Q: The target is an ECF subfamily RNA polymerase sigma-70 factor from Flavobacteriaceae, with this sequence: MANQDEFIAKIQEHKGMINKILYLYADSLEERKDLRQEILAAAWKSYPKFENRAKFSTWLYRIGLNVSFMRLRKKERTKSWDTEHTELSTPQSGSLEGKELLAYIMGLLQPIEKSIVMLLIEGYDQQEISEVLGISPGNTRVKIHRLRKKLEDYGVKEIA

The starting nanobody, numbered sequentially along its chain, is: QVQLQESGGGLVQAGGSLRLSCAASGSISRIDYMGWYRQAPGKEREQVAGIFGKVITLYADSVKGRFTISRDNDTVYLQMNSLKPEDTAVYYCAANEGFSFLSESGIDYWGQGTQVTVSS

Predicted complex (target, then binder):
């Protein structure tokens, strides 16, 4: 049976991972506080069903990303009724360098692409990424390949 | 509080090579970004190369094809080949813990710098 003390200890061991999700999918301090609470609530609700069939980190990433994607979809629906246009900004990547360039590029990526970049930086391999995202290994390879090409077009090179 | 220690600087003739290294110590959290910056006399500090985790690299246009960044745990390296007098500068190591590199707060930690001088 799951207990609260065990759950809290595991969450504390993984708070760095939660913070990374918050930086990727919430734009303000208030949004990060709200998203954190939503992730913790969803994880606690699901914890009795967690039977150590996967790593806790993989399980928690999946919950955190699902909560984040649902939040983004809800946010987009609200905005789409308030705006007459959805023109993309022309990037000014020619003047950006270094970590500022990657931060800028991350803002242009689709949510699943942001997740792939995050997991690659964390040292996850293709199979682990497939498990976290809940997509096939083949689909994962295609997405990573396309993402690598996109990053190269912006001036980023992956070392594998 | 993370401390960064650079080494490997020095004097080299144009066309030569140097390898810089920087070791990080005292980190409580994972260091997800490490990078190299440089500042020549009278110029603003500029980014030379950066590495995220062990897998994503960025280079300034002026060094692409000549410099290679790499990383082993919390030690970052910069292999500098085909050096030019224009590469003369103090080279600084930089690091961010976690994904703070995505925030607007800038670089978390800086090294003391190591001088690279490229003679004609």
């Amino acid at each position: 049976m799951a207990n609260q003390d065990e759950f809290i200890a595991k969450i504390q061991e993984h708070k760095g991972m939660i913070n990374k999700i918050l930086y990727l999918y919430a734009d303000s301090l208030e949004e990060r506080k709200d998203l954190r609470q939503e992730i913790l609530a969803a994880a606690w609700k699901s914890y009795p069903k967690f039977e150590n069939r996967a790593k806790f980190s993989t399980w928690l990433y999946r919950i955190g990303l699902n909560v984040s994607f649902m939040r983004l979809r809800k946010k987009e629906r609200t905005k789409s009724w308030d705006t007459e246009h959805t023109e993309l900004s022309t990037p000014q990547s020619g003047s950006l360098e270094g970590k500022e360039l990657l931060a800028y590029i991350m803002g242009l990526l689709q949510p699943i692409e942001k997740s792939i970049v995050m997991l690659l930086i964390e040292g996850y391999d293709q199979q682990e990424i497939s498990e976290v995202l809940g997509i096939s290994p083949g689909n994962t390879r295609v997405k990573i390949h396309r993402l690598r090409k996109k990053l190269e077009d912006y001036g980023v090179k992956e070392i594998a | 509080q993370v401390q960064l220690q650079e080494s490997g600087g020095g004097l080299v003739q144009a066309g030569g090579s140097l390898r810089l290294s920087c070791a990080a110590s005292g980190s409580i959290s994972r260091i997800d970004y490490m990078g190299w910056y440089r500042q020549a006399p009278g110029k603003e500090r500029e980014q030379v190369a950066g590495i995220f985790g062990k897998v994503i690299t960025l280079y300034a246009d002026s060094v692409k094809g000549r410099f290679t960044i790499s990383r082993d745990n919390d030690t970052v390296y910069l292999q500098m080949n085909s050096l030019k007098p224009e590469d003369t500068a103090v080279y600084y190591c930089a690091a961010n813990e976690g994904f703070s590199f995505l925030s607007e707060s800038g670089i978390d930690y800086w090294g003391q710098g190591t001088q690279v001088t490229v003679s004609s």

A: All structures and binding effects here are model predictions, so experiments might show something different.

Q: What happens with L102F and I107V together, both in CDR3?

A: The pair is predicted to impair binding severely. In the parent sequence, binder L102 rests against target A103, and binder I107 against target K99. The mutant has no reliable pose, so the contacts cannot show whether the bulkier phenylalanine, the shorter valine or both are responsible. Neither mutation is kept.

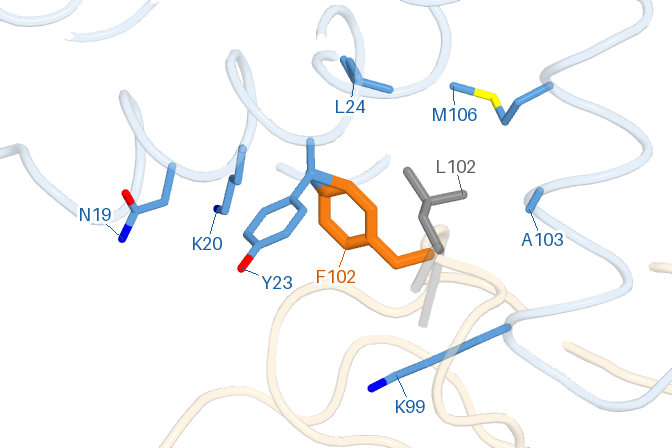
Binder L102F near target Y23, K99, A103 and M106, with the old side chain gray, the new one orange and target residues blue. Dashes in these pictures mark polar contacts in a single prediction; the text counts only contacts that most of the models share.

Q: How about I51F, in CDR2?

A: It is predicted to be highly deleterious and is dropped. Binder I51 only grazes target I159, and the mutant cannot be placed with confidence. So faint a contact does not explain the loss, though an aromatic ring may fit poorly within the nanobody itself.

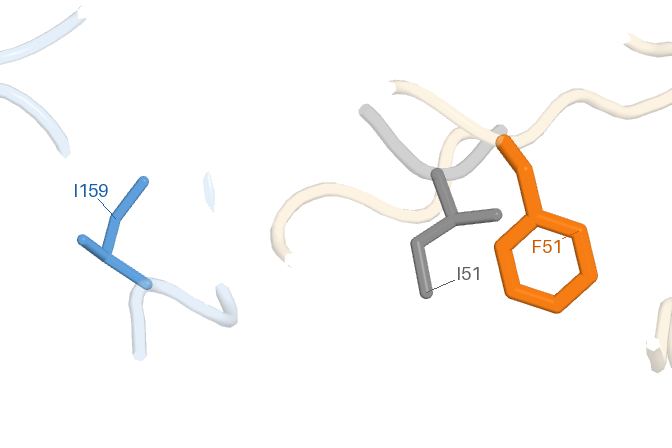
Binder I51F beside target I159.

Q: And R30K in CDR1, combined with I56L in CDR2?

A: Together they are predicted to improve binding. Binder R30 forms a salt bridge with target E122 and hydrogen bonds to the backbone of I121 and E122. K30 gives these up and sits near the like-charged target K20. Binder L56, however, keeps the contact with target I121 and adds V156 and E158, while binder F99 and L102 gain target Y23. Broader packing may outweigh the lost polar contacts, but this mutant cannot divide the credit. It becomes the parent sequence.

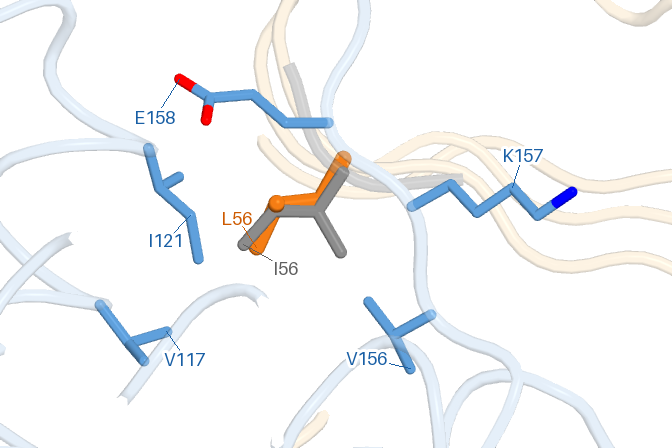
Binder I56L among target V117, I121, V156 and E158.

Q: What does F52L do in CDR2?

A: It is predicted to boost binding greatly and is carried forward. Binder F52 lies against target K99, L102 and I121, and leucine retains the two hydrophobic partners. Binder Y37 and Q47, in the framework, now hydrogen bond to target E100. The smaller side chain plausibly lets this target loop settle into a better position.

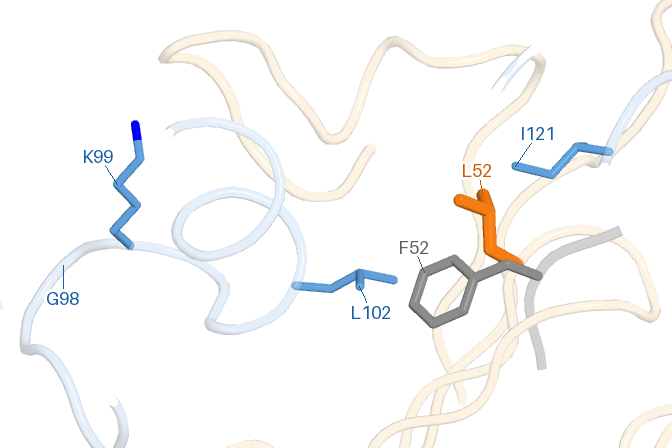
Binder F52L with target K99, L102 and I121.

Q: What about D32Q, in CDR1?

A: The mutation is predicted to diminish binding sharply. Binder D32 forms a salt bridge with target K20, although it also sits near the negatively charged E122. Neutral glutamine hydrogen bonds to E122, but the salt bridge disappears and the pose shifts. The charge pair seems to matter more than the nearby repulsion, and D32 stays.

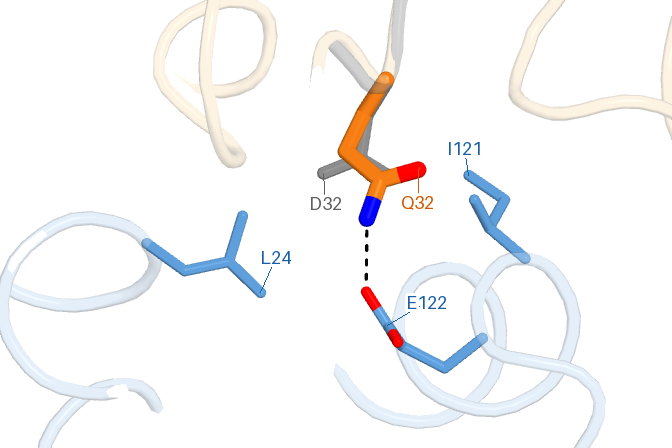
Binder D32Q near target L24, I121 and E122, with the old binder laid onto the new pose.

Q: How do F99L and S100N fare together in CDR3?

A: They are predicted to be very damaging, and both are discarded. Binder F99 spans target K20, Y23, L24, M118 and I121, whereas leucine reaches only K20 and L24. Binder N100 touches target Y23 just as serine does. The framework hydrogen bonds to target E100 also vanish. Losing the ring's reach is a likely cause, though the two mutations are not separated here.

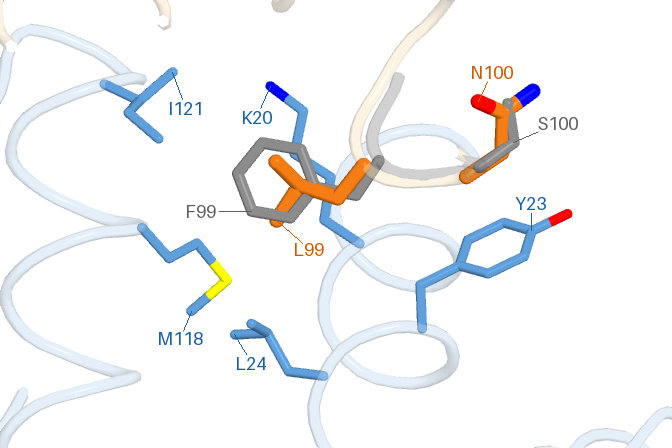
Binder F99L and S100N with target K20, Y23, L24, M118 and I121.

Q: And S100R alone?

A: This one is predicted to be neutral. Binder S100 lies against target Y23, and arginine keeps that contact while adding a hydrogen bond to it. The cost of ordering a long, flexible side chain may cancel the gain. The parent sequence keeps serine.

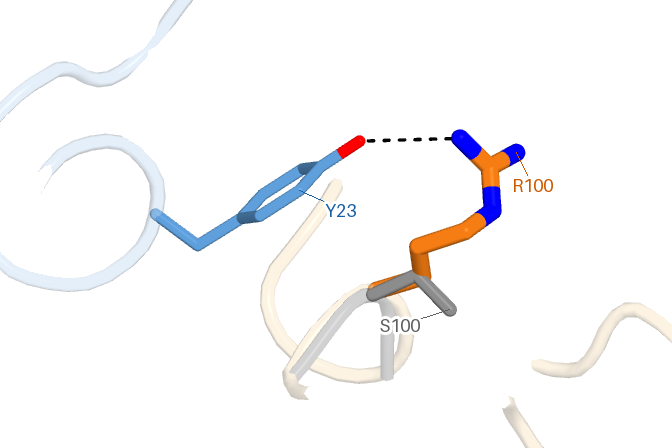
Binder S100R beside target Y23.

Q: What comes of K54N, in CDR2?

A: It is predicted to be beneficial and joins the parent sequence. Lysine and asparagine alike merely brush target I159, and binder V55 loses its contact with target E158, so the contacts do not account for the gain. Asparagine often suits tight turns and might help the loop's shape.

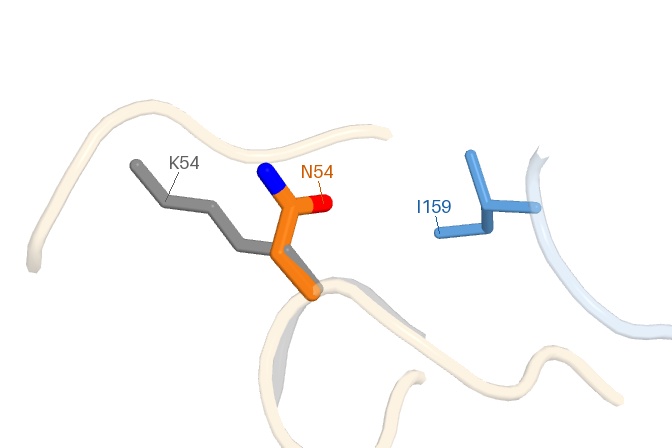
Binder K54N near target I159.

Q: What is the effect of F101Y, in CDR3?

A: The mutation is predicted to impair binding heavily and is left out. Binder F101 nestles against target L102 and A103, while tyrosine contacts I121 instead. Binder S100 and L102 both lose target Y23, and binder F99 loses target L24. The added hydroxyl may be hard to accommodate in these nonpolar surroundings, moving the ring and unsettling the loop.

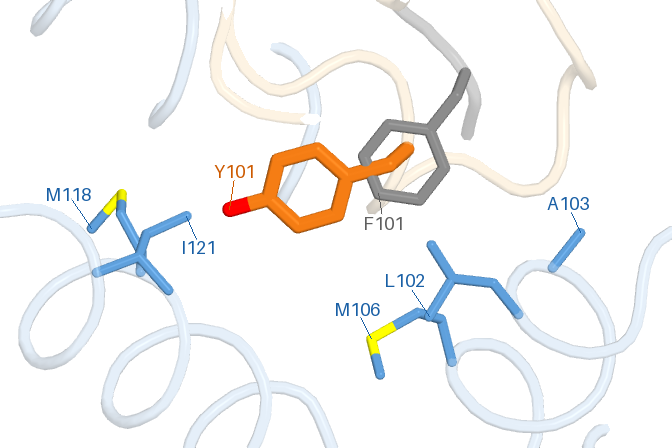
Binder F101Y among target L102, A103, M106 and I121.

Q: What if L56I restores the original CDR2 residue?

A: That reversal is predicted to diminish binding. Binder L56 contacts target I121, L151, V156 and E158, but isoleucine holds only V156. Nearby, binder L58 loses target L101, I105 and G155. The two residues are the same size, so shape is the likely difference: isoleucine branches closer to the backbone. Leucine stays, and the result suggests it contributed to the earlier gain alongside R30K.

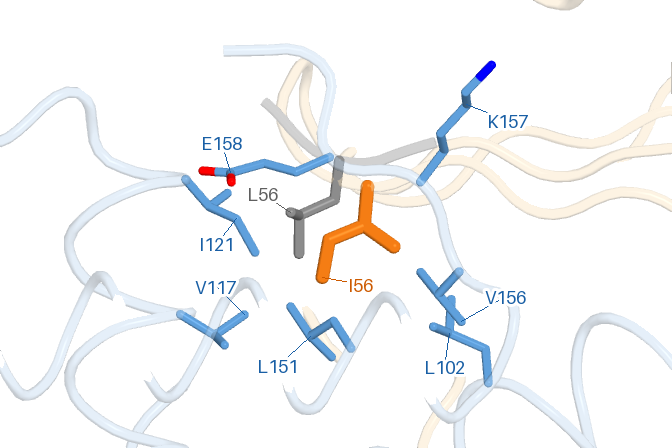
Binder L56I among target I121, L151, V156 and E158.

Q: How does Y59S, also in CDR2, turn out?

A: It is predicted to be advantageous and is adopted. Binder Y59 has no consistent target contact, and serine only skims target L101. Binder Q47 gains packing against target E100 and L101, while binder Y33 and L52 lose target L102. Any benefit is probably indirect, and these mixed changes do not clearly explain it.

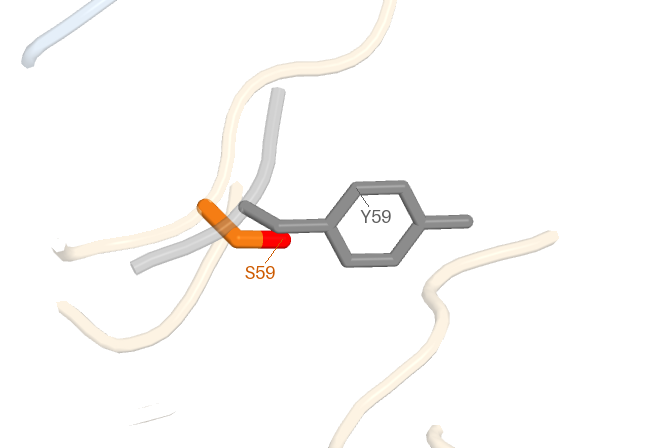
Binder Y59S, with no target residue close enough to be drawn.

Q: And L56R?

A: Arginine here is predicted to be strongly deleterious. Binder L56 now sits against target L151, V156 and E158, and the mutant yields no dependable pose. Although E158 offers an opposite charge, a long, charged side chain probably fits badly beside the hydrophobic residues. The parent sequence is unchanged.

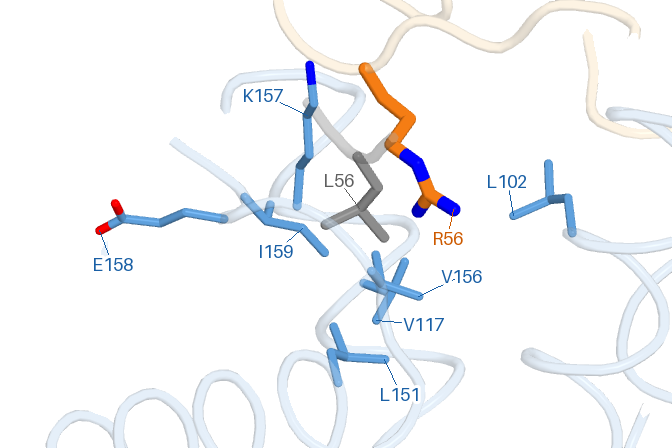
Binder L56R near target L151, V156 and E158.

Q: What about T57W, the next position in CDR2?

A: It is predicted to be tolerated, with no clear gain, so threonine remains. Binder T57 makes a backbone-to-backbone hydrogen bond with target K157 and touches I159. Tryptophan preserves both and also leans on K157, while binder L58 loses target G155. The backbone pairing appears to matter more here than side-chain size.

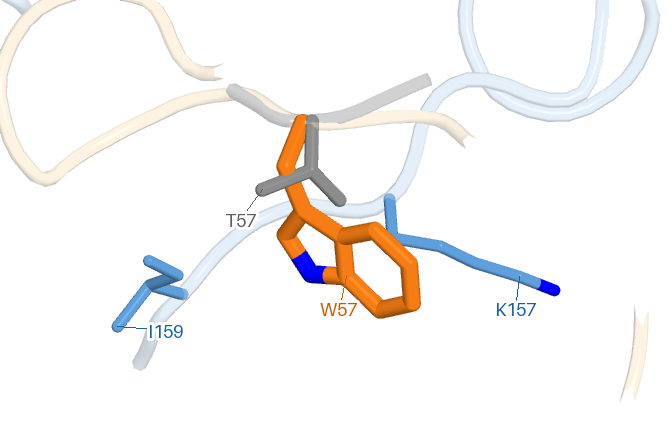
Binder T57W with target K157 and I159.

Q: How does D32Q behave in the current parent sequence?

A: Again it is predicted to be very damaging and is set aside. Binder Q32 trades the salt bridge with target K20 for a hydrogen bond to E122. The pose moves, and binder Y33 and Q47 lose their hydrogen bonds to target E100. The repeat supports the idea that the aspartate's charge helps position the nanobody.

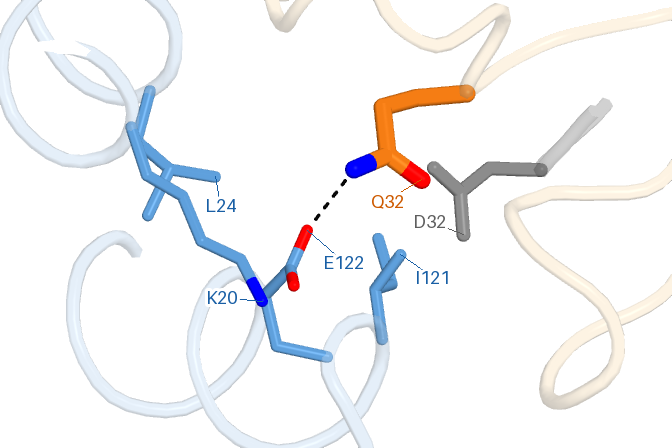
Binder D32Q near target K20, L24, I121 and E122.

Q: What happens when L56F is paired with L58E in CDR2?

A: This mutant is predicted to diminish binding drastically. Binder L56 contacts target L151, V156 and E158, and binder L58 lies on target L101, L102, G155 and V156. No trustworthy pose emerges for the mutant. The ring may crowd the site, or glutamate may bring a charge onto a nonpolar surface, but neither can be singled out. Both leucines are retained.

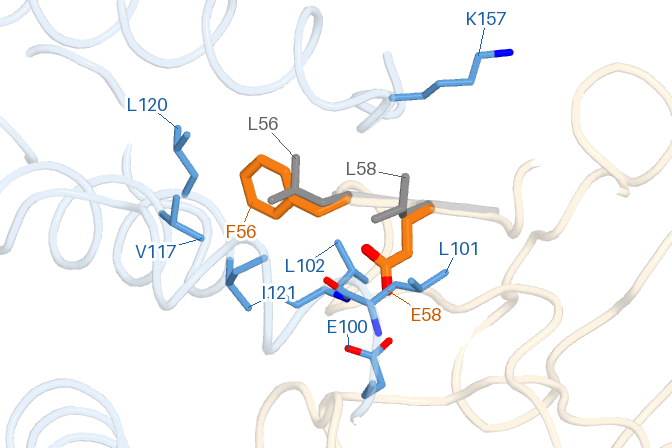
Binder L56F and L58E near target L101, L102, V117 and I121, with the mutant laid onto the earlier design's pose.

Q: And F99G, in CDR3?

A: It is predicted to be highly deleterious, and F99 stays. The binder's ring covers target K20, Y23, L24, M118 and I121, whereas glycine hardly reaches K20 and Y23. Binder Y33 and Q47 also lose their hydrogen bonds to target E100. This lone mutation points to the phenylalanine as an anchor, though glycine may also loosen the loop.

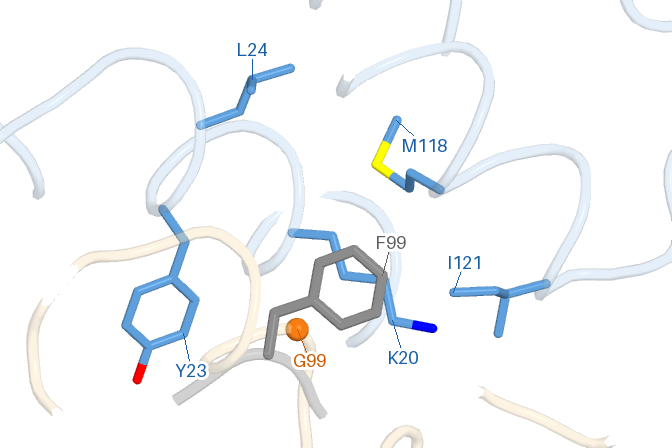
Binder F99G with target K20, Y23, L24, M118 and I121.

Q: Which design comes out best overall?

A: The one carrying R30K, F52L, K54N, I56L and Y59S, which has a confidently modelled interface and is predicted to bind far better than the start: QVQLQESGGGLVQAGGSLRLSCAASGSISKIDYMGWYRQAPGKEREQVAGILGNVLTLSADSVKGRFTISRDNDTVYLQMNSLKPEDTAVYYCAANEGFSFLSESGIDYWGQGTQVTVSS

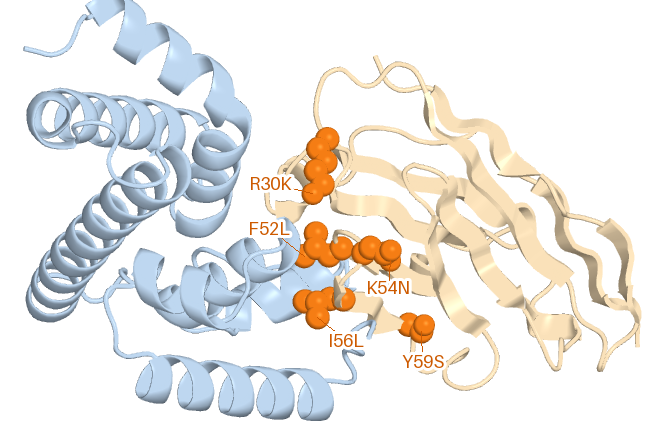
The whole final complex, with the target pale blue, the binder pale orange and the side chains that differ from the start as orange spheres.

Q: What does this target want from a binder?

A: The predictions favor closely fitted hydrophobic side chains supported by polar anchors. In CDR3, they favor phenylalanine at binder position 99, across target Y23, L24, M118 and I121, and at 101, against target L102 and A103. In CDR2, they favor leucine at 52, beside target I121, and at 56, against target L151 and V156. Binder L58 covers target L101 and L102, though it is never varied alone.

The favored polar contacts are binder D32 paired with target K20, binder Y33 and Q47 hydrogen bonded to target E100, and the backbone of binder V55 and T57 bonded to target I159 and K157. Binder positions 57 and 100 accept larger residues without predicted gain, while N54 and S59 help for unclear reasons.

On the binder, the predictions argue against removing the charge at 32, shrinking 99, adding a hydroxyl at 101, placing phenylalanine at 51, or replacing L56 with isoleucine or arginine.